The target is a YebG family protein from Pseudomonas: MAVEVLYRSTRDLETIFLDRKLADAHDQMLELAEVVGQVLEKNIPGLNENQAEEIGIFLARHRSIFAAAFKSNVEALAELK

The starting binder is an antibody Fv: VH: QVQLKQSDAELVKPGASVKISCKASGYTDDNTLLHWVKQKPEQGLDWIGYIVPAIDLIKYNEKFKDKVTLTADKSSSTASMHLNSLTSEDSAVYFCKRVDYYRDYWGQGTTLTVSS VL: DILMTQSHKFMSTSVGDRVSITCKASQDVGSHLAWYQQKPGRSPKVLIYSASKRATGVPDRFTGSGSGTDFTLTISNVQSEDLTDYFCQQSGSDHRTFGVGTKLELK

Predicted structure:
Amino acid sequence: MAVEVLYRSTRDLETIFLDRKLADAHDQMLELAEVVGQVLEKNIPGLNENQAEEIGIFLARHRSIFAAAFKSNVEALAELK
Amino acid sequence: QVQLKQSDAELVKPGASVKISCKASGYTDDNTLLHWVKQKPEQGLDWIGYIVPAIDLIKYNEKFKDKVTLTADKSSSTASMHLNSLTSEDSAVYFCKRVDYYRDYWGQGTTLTVSS
Amino acid sequence: DILMTQSHKFMSTSVGDRVSITCKASQDVGSHLAWYQQKPGRSPKVLIYSASKRATGVPDRFTGSGSGTDFTLTISNVQSEDLTDYFCQQSGSDHRTFGVGTKLELK
């Protein structure tokens, strides 16, 4: 007997996964995006809540690429161009 | 930016079948629900169902499950809605829509006219 | 199915007024509620998501409030372009449902 298990993101009800690891990674990405957005909104004058949210999500979705660039591999960012 | 481009308006006879397509351009996440919505003139919106392309998960509104078949082709970023056994009650504007990270994207709508 | 009730199909107002459109869900949807504006012949445009968050590019005269079952869209300083249709939509369940809409028209 086969049981299908679906994993819905707890932070984003518009996404569904068959793999728990992917759902957990999505929620972790959204958590990071939220915190980054909050830091940016607090520390950058003129940045509104929607802009901070957009930037946070973009950075968090590509976090491995940005991490490489922050260390020393600026050329990694070319993938995002 | 994400855009949803739907196929052109259709004029069809009762009893026929039709396919309405919705092609995404820009970055999209295939684990995100792609919804279909029906709007008849001067009436509200009726949710038809959704498909999750990454996993071929489909959920139908019970009202439409014998009328509609949803499919998706990830390689072309195109979702399709097939309507069968058309009647005048199926004449409406049909929308695809998705919500990516609280950004709401709608197709331009496809007008289906079923006339004898 | 979660029934979404908008108590007024039509509301009359004047430019410069403050108007509130209400939406009631038959079951608790938490904050999973959106407000849409739709002009004739156009696709719906989201104004408010997550009950109270204003979508990008939406003027701050539009505010959303409420949670659970009772939700309100408030338009302060109504402009002539605001005289159109407004729908609520819940996403607290897989089966999305919409309010029947409220048409805001000139008094």

The site has two parts. A loop region includes L6, R8 and the stretch from R11 to L18, whose backbone pairs with the antibody's CDR-H1. Nearby helices offer nonpolar M29, L30 and I57 alongside polar H26, N50, E53, E54 and R61.

Binder residues carry a VH or VL label, and unlabelled residues belong to the target. Numbering runs sequentially along each chain. All structures here are computed, so read every effect on binding as a prediction rather than a measurement. Each step is compared with the reference, the best design so far.

Problem: Does VH I55F make the binder–target association less stable?

Solution: No, predicted stability is about the same. Either side chain at this CDR-H2 position rests against I16 and L18, so the larger ring appears to add little. The starting design remains the reference.

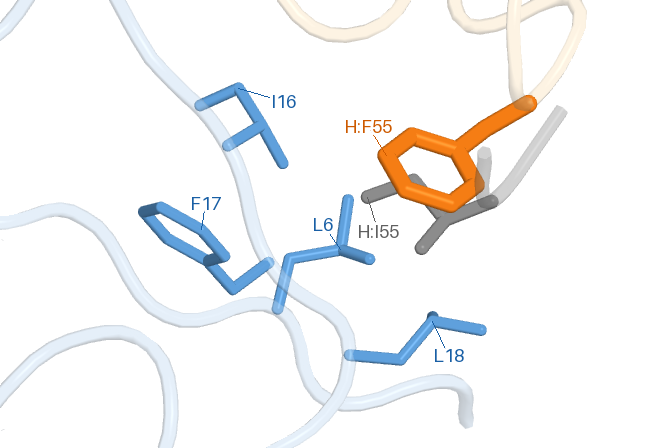
VH I55F with target L6, I16, F17 and L18, showing the old side chain in gray, the new one in orange and the target's residues in blue. These views use one predicted model apiece and draw its polar contacts as dashes; some don't hold up in repeat predictions, and the text doesn't count them.

Problem: Do VH R103P, VL H32F and VL S91V together help or hurt?

Solution: They are predicted to hurt, and are dropped. In the reference, VH R103 forms a salt bridge with E54, VL H32 lies against L13, and VL S91 grazes L13 and E14. The mutant cannot be placed reliably on the target. Losing the charge pair is one possible cause, but the mutations cannot be separated.

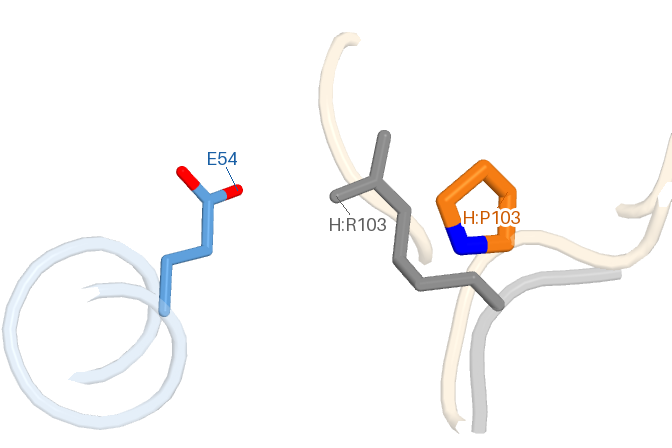
VH R103P with target E54.

Problem: Does VH Y102F compromise recognition of the target?

Solution: No, predicted recognition improves. This CDR-H3 residue gives up a hydrogen bond to the R11 backbone and settles against D12 and L30. Without its hydroxyl, the ring probably suits the nonpolar surface around L30 better. This design becomes the reference.

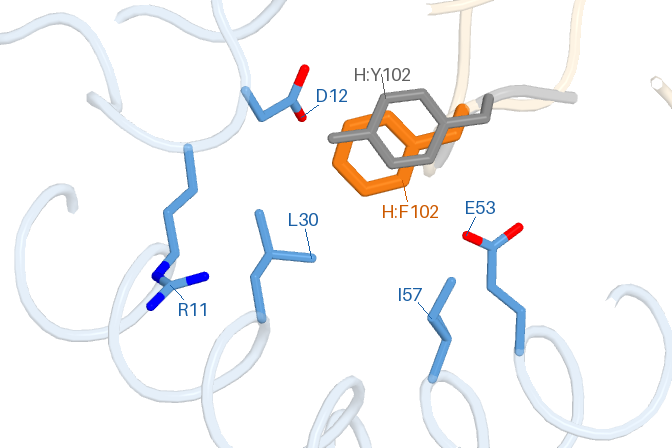
VH Y102F among target R11, D12, L30, E53 and I57.

Problem: Verdict on VH N31H, VH T32V and VL A55G?

Solution: Neutral, by prediction, so none is kept. VH H31 loses one hydrogen bond to I16 but retains the backbone pairing there and the contact with F17. VH V32 sits closer against T15 than threonine does, while VL position 55 still only brushes N50.

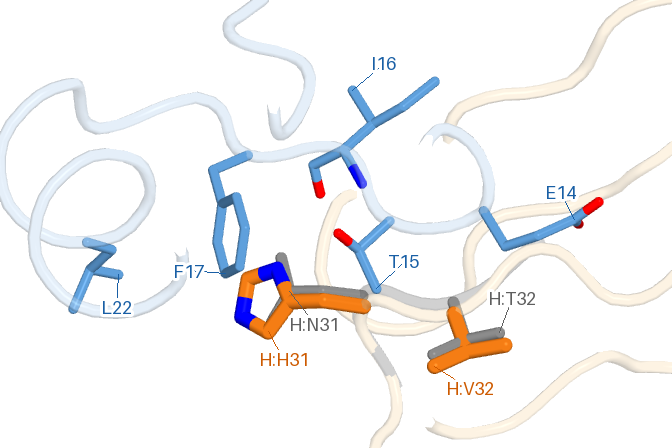
VH N31H and VH T32V near target E14, T15, I16 and F17.

Problem: How would binding shift if the binder took on VH Y101I, VH R103G and VL D94N?

Solution: It is predicted to weaken sharply, and the reference stands. There, VH Y101 spans H26, M29, I57 and R61, VH R103 pairs with E53 and E54, and VL D94 pairs with R8. The mutant has no convincing bound arrangement, plausibly because a broad ring and two complementary charges vanish together.

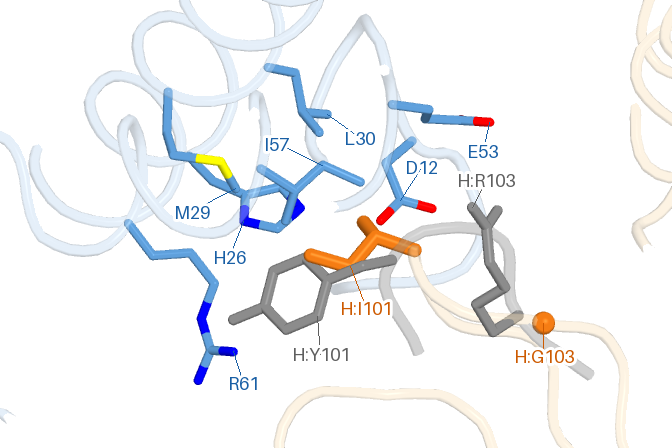
VH Y101I and VH R103G with target H26, M29, E53, I57 and R61.

Problem: What verdict would you give VH N31H alone?

Solution: Neutral; predicted binding is flat, and the reference is unchanged. Like asparagine, histidine touches F17 and pairs with I16 backbone to backbone. That bond needs no particular side chain, which may explain the tolerance.

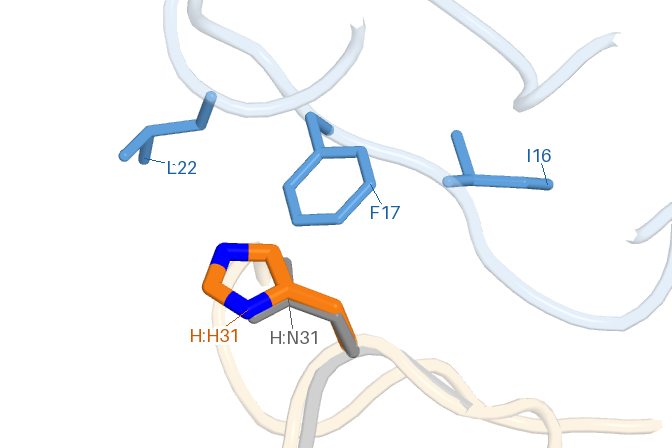
VH N31H beside target I16, F17 and L22.

Problem: Does VH Y50T make the association less stable?

Solution: Yes, far less stable in the prediction, so it is discarded. The CDR-H2 tyrosine leans on I16, and with threonine no dependable complex emerges. The short side chain probably cannot reach I16, and may leave neighbouring binder loops less supported.

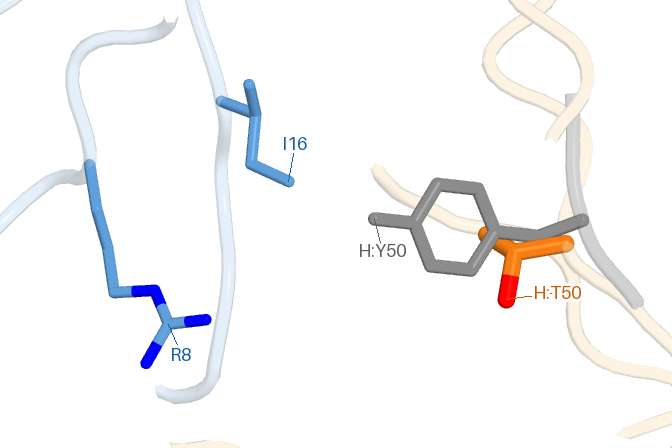
VH Y50T with target R8 and I16.

Problem: Do VH T28N, VH Y101W, VL R54D and VL D94N help or hurt?

Solution: They are predicted to hurt badly, and the reference holds. VH T28 has no lasting contact to lose, but VH Y101 covers the helical patch, VL R54 bonds to N50 through its backbone, and VL D94 pairs with R8. Tryptophan may be too bulky, the new aspartate may be repelled by the acidic helix, or the R8 salt bridge may be missed. Without a trustworthy model of the complex, these remain guesses.

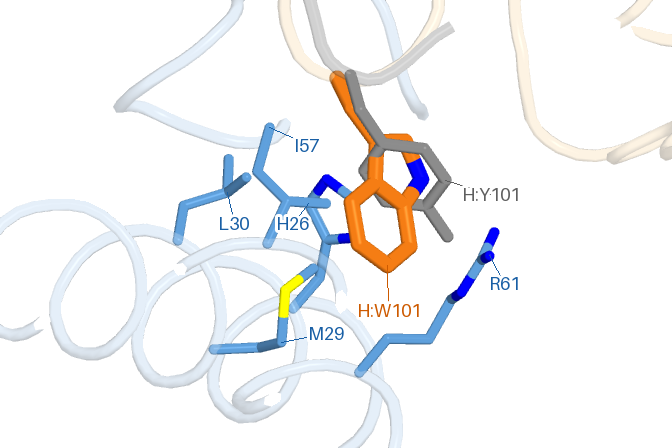
VH Y101W with target H26, M29, L30, I57 and R61.

Problem: Do VH D29Y, VH N31H, VH L57Y and VL G30L compromise recognition?

Solution: No, predicted recognition improves, and all four enter the reference. Where VH D29 makes no steady contact, tyrosine reaches T15, F17 and H26. VH H31 keeps the backbone pairing, VH Y57 covers L6 and I16 as leucine does, and VL L30 stays out of the interface. VH V52 also gains contact with I16. The new ring at VH position 29 is a tempting explanation, though it is not tested alone.

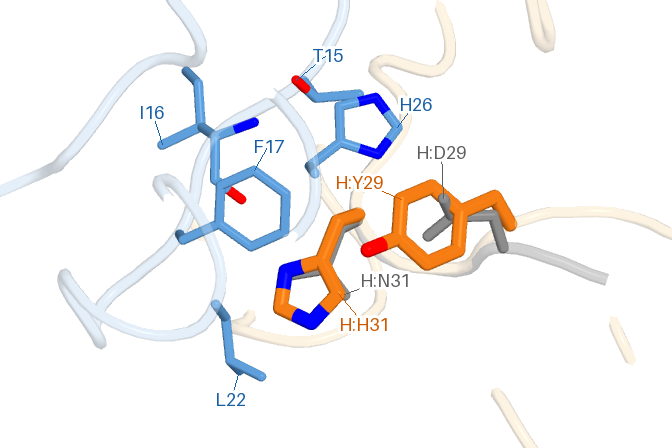
VH N31H and VH D29Y with target T15, I16, F17, L22 and H26.

Problem: Verdict on VH T32S, VH L33S and VH R103S?

Solution: Strongly detrimental to predicted binding, so none is adopted. VH T32 only skims the target, but VH L33 nestles against E14, T15 and I16, and VH R103 pairs with E54. Serine offers neither leucine's nonpolar bulk nor arginine's charge, which may be why the mutant finds no clear placement.

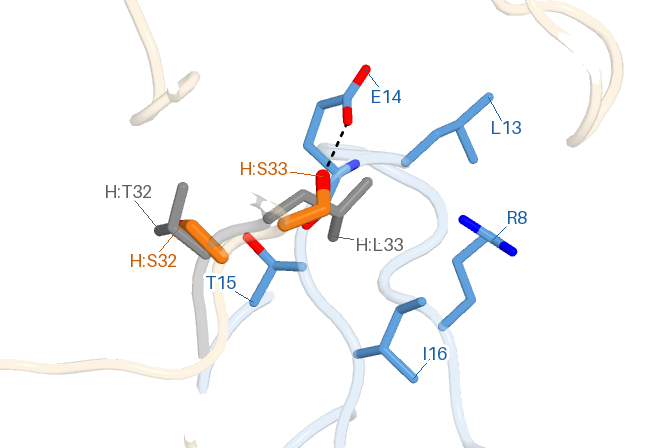
VH L33S and VH T32S near target R8, L13, E14, T15 and I16.

Problem: How would binding shift with VH I55Y, VH Y57F, VH F102Y and VL D94N?

Solution: It would be expected to weaken greatly, leaving the reference in place. There, VH I55 and VH Y57 cover the nonpolar patch around I16, VH F102 touches L30, and VL D94 pairs with R8. The mutant's contacts are too uncertain to read. Reversing the earlier gain at VH position 102 and removing the charge facing R8 are both suspects.

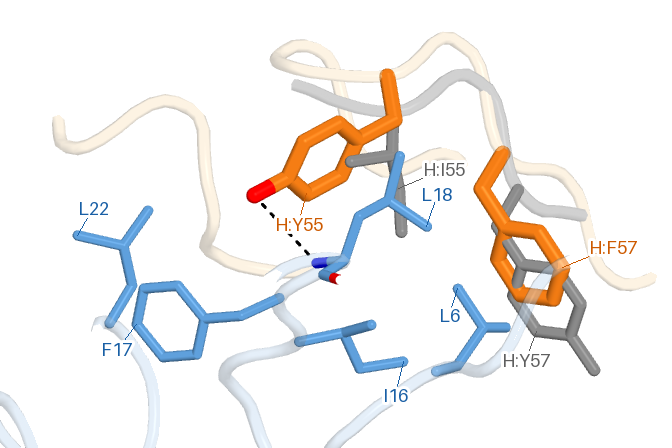
VH I55Y and VH Y57F with target L6, I16, F17 and L18.

Problem: What verdict would you give VH D56N?

Solution: Neutral; computed binding is flat, and the mutation is not kept. Neither side chain makes lasting contact with the target, so this CDR-H2 charge seems to matter little.

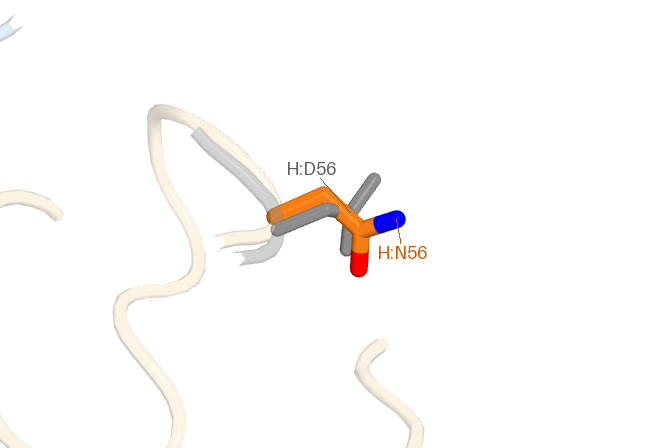
VH D56N, with no target residue near enough to draw.

Problem: Does VH T32H make the association less stable?

Solution: Yes, predicted stability falls, and the reference keeps threonine. Histidine turns glancing contacts with E14 and T15 into closer packing, and some contacts appear elsewhere, but VH Y29 loses T15, F17 and H26. The larger side chain may rearrange CDR-H1 at its neighbour's expense.

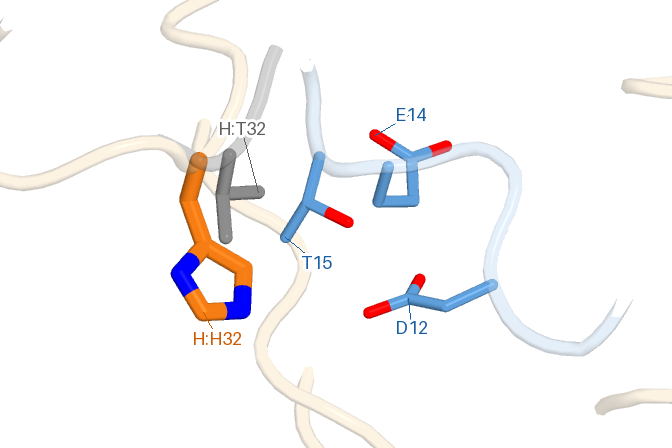
VH T32H beside target D12, E14 and T15.

Problem: Does VL Y49F help or hurt?

Solution: It hurts predicted binding and is set aside. Removing this framework hydroxyl removes a hydrogen bond to E53. Despite new contacts elsewhere, VH Y29 also slips off T15 and H26, and VH F102 off L30. Acidic E53 seems to favor a polar partner here.

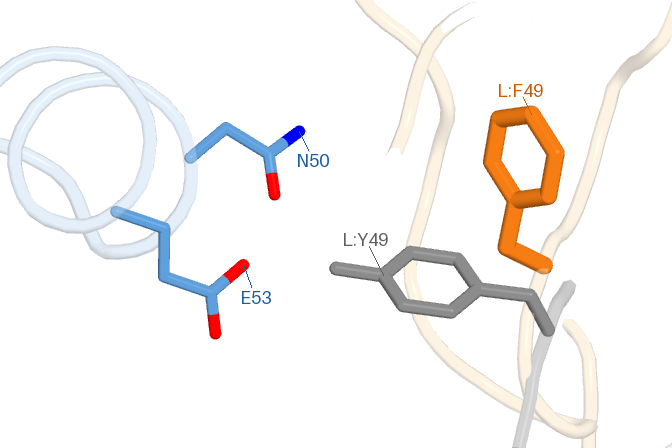
VL Y49F with target N50 and E53.

Problem: Does VH L33D compromise recognition?

Solution: Yes, predicted recognition suffers severely, so leucine stays. It pairs with the E14 backbone and fits against E14, T15 and I16, whereas the aspartate variant yields no credible complex. The likely cost is lost packing plus a negative charge beside acidic E14.

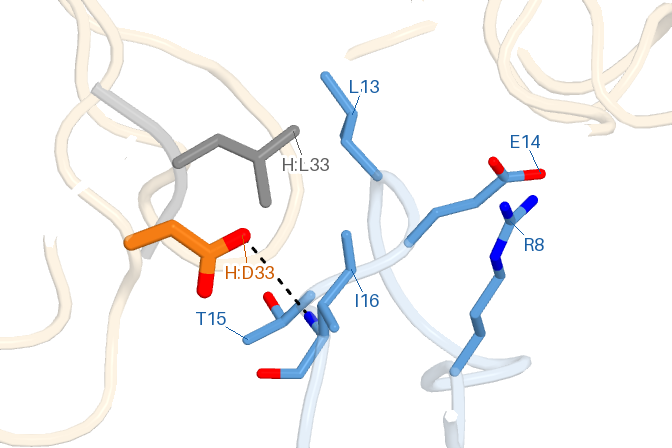
VH L33D near target R8, L13, E14, T15 and I16.

Problem: Verdict on VH Y57F, VL Y49R and VL A55G?

Solution: Beneficial, by prediction, and all three join the reference. VL R49 replaces the hydrogen bond to E53 with a salt bridge. VL G55 bonds to N50 through its backbone, where alanine only brushes it, and VH F57 retains contact with L6 and I16. Better charge matching is a plausible reason, although no mutation is isolated.

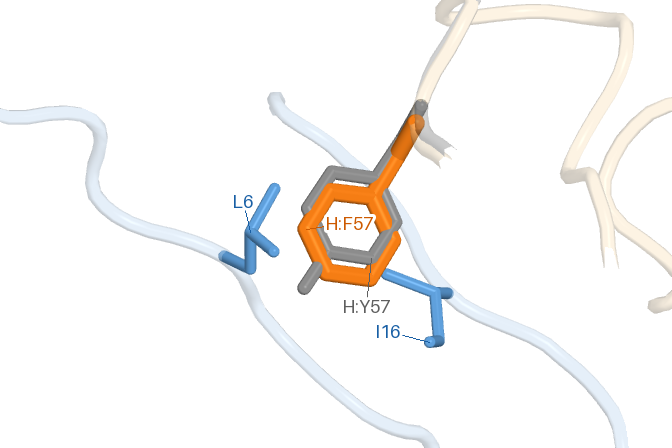
VH Y57F with target L6 and I16.

The best design overall is: VH: QVQLKQSDAELVKPGASVKISCKASGYTYDHTLLHWVKQKPEQGLDWIGYIVPAIDFIKYNEKFKDKVTLTADKSSSTASMHLNSLTSEDSAVYFCKRVDYFRDYWGQGTTLTVSS VL: DILMTQSHKFMSTSVGDRVSITCKASQDVLSHLAWYQQKPGRSPKVLIRSASKRGTGVPDRFTGSGSGTDFTLTISNVQSEDLTDYFCQQSGSDHRTFGVGTKLELK

It carries VH D29Y, VH N31H, VH L57F, VH Y102F, VL G30L, VL Y49R and VL A55G. Its interface is confidently modelled, and it is predicted to bind far better than the start.

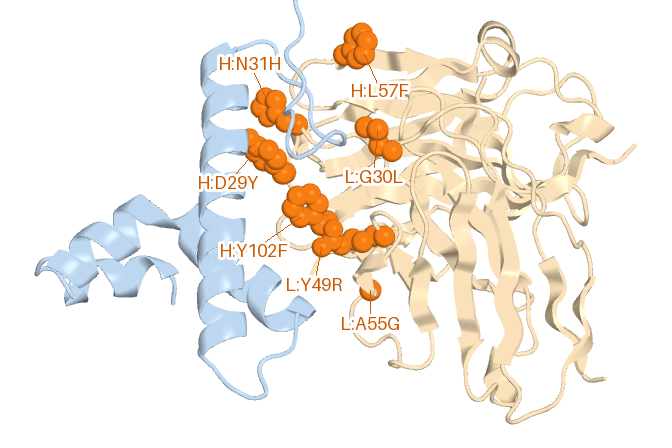
The whole final complex, with the target pale blue, the binder pale orange and side chains that differ from the start as orange spheres.

Along the target's loop, the predictions favor backbone pairing from VH positions 31 and 33, surrounded by nonpolar cover. VH L33 and VH Y50 have the clearest support, since a single small, polar replacement at either is very costly. The best design adds an aromatic ring at VH position 29, keeps hydrophobic side chains at VH positions 55 and 57, and meets E14 with VH H35 and VL R96.

On the helices, they favor tyrosine at VH position 101, phenylalanine at VH position 102, and positive charge from VH R103 and VL R49 facing E53 and E54. VL D94 opposite R8 also looks worth keeping. Every step that replaces VH Y101, VH R103 or VL D94 fares worse, though always alongside other mutations.

The predictions argue against an acid at VH position 33, a bulky histidine at VH position 32, and a side chain at VL position 49 that leaves E53 without its polar partner.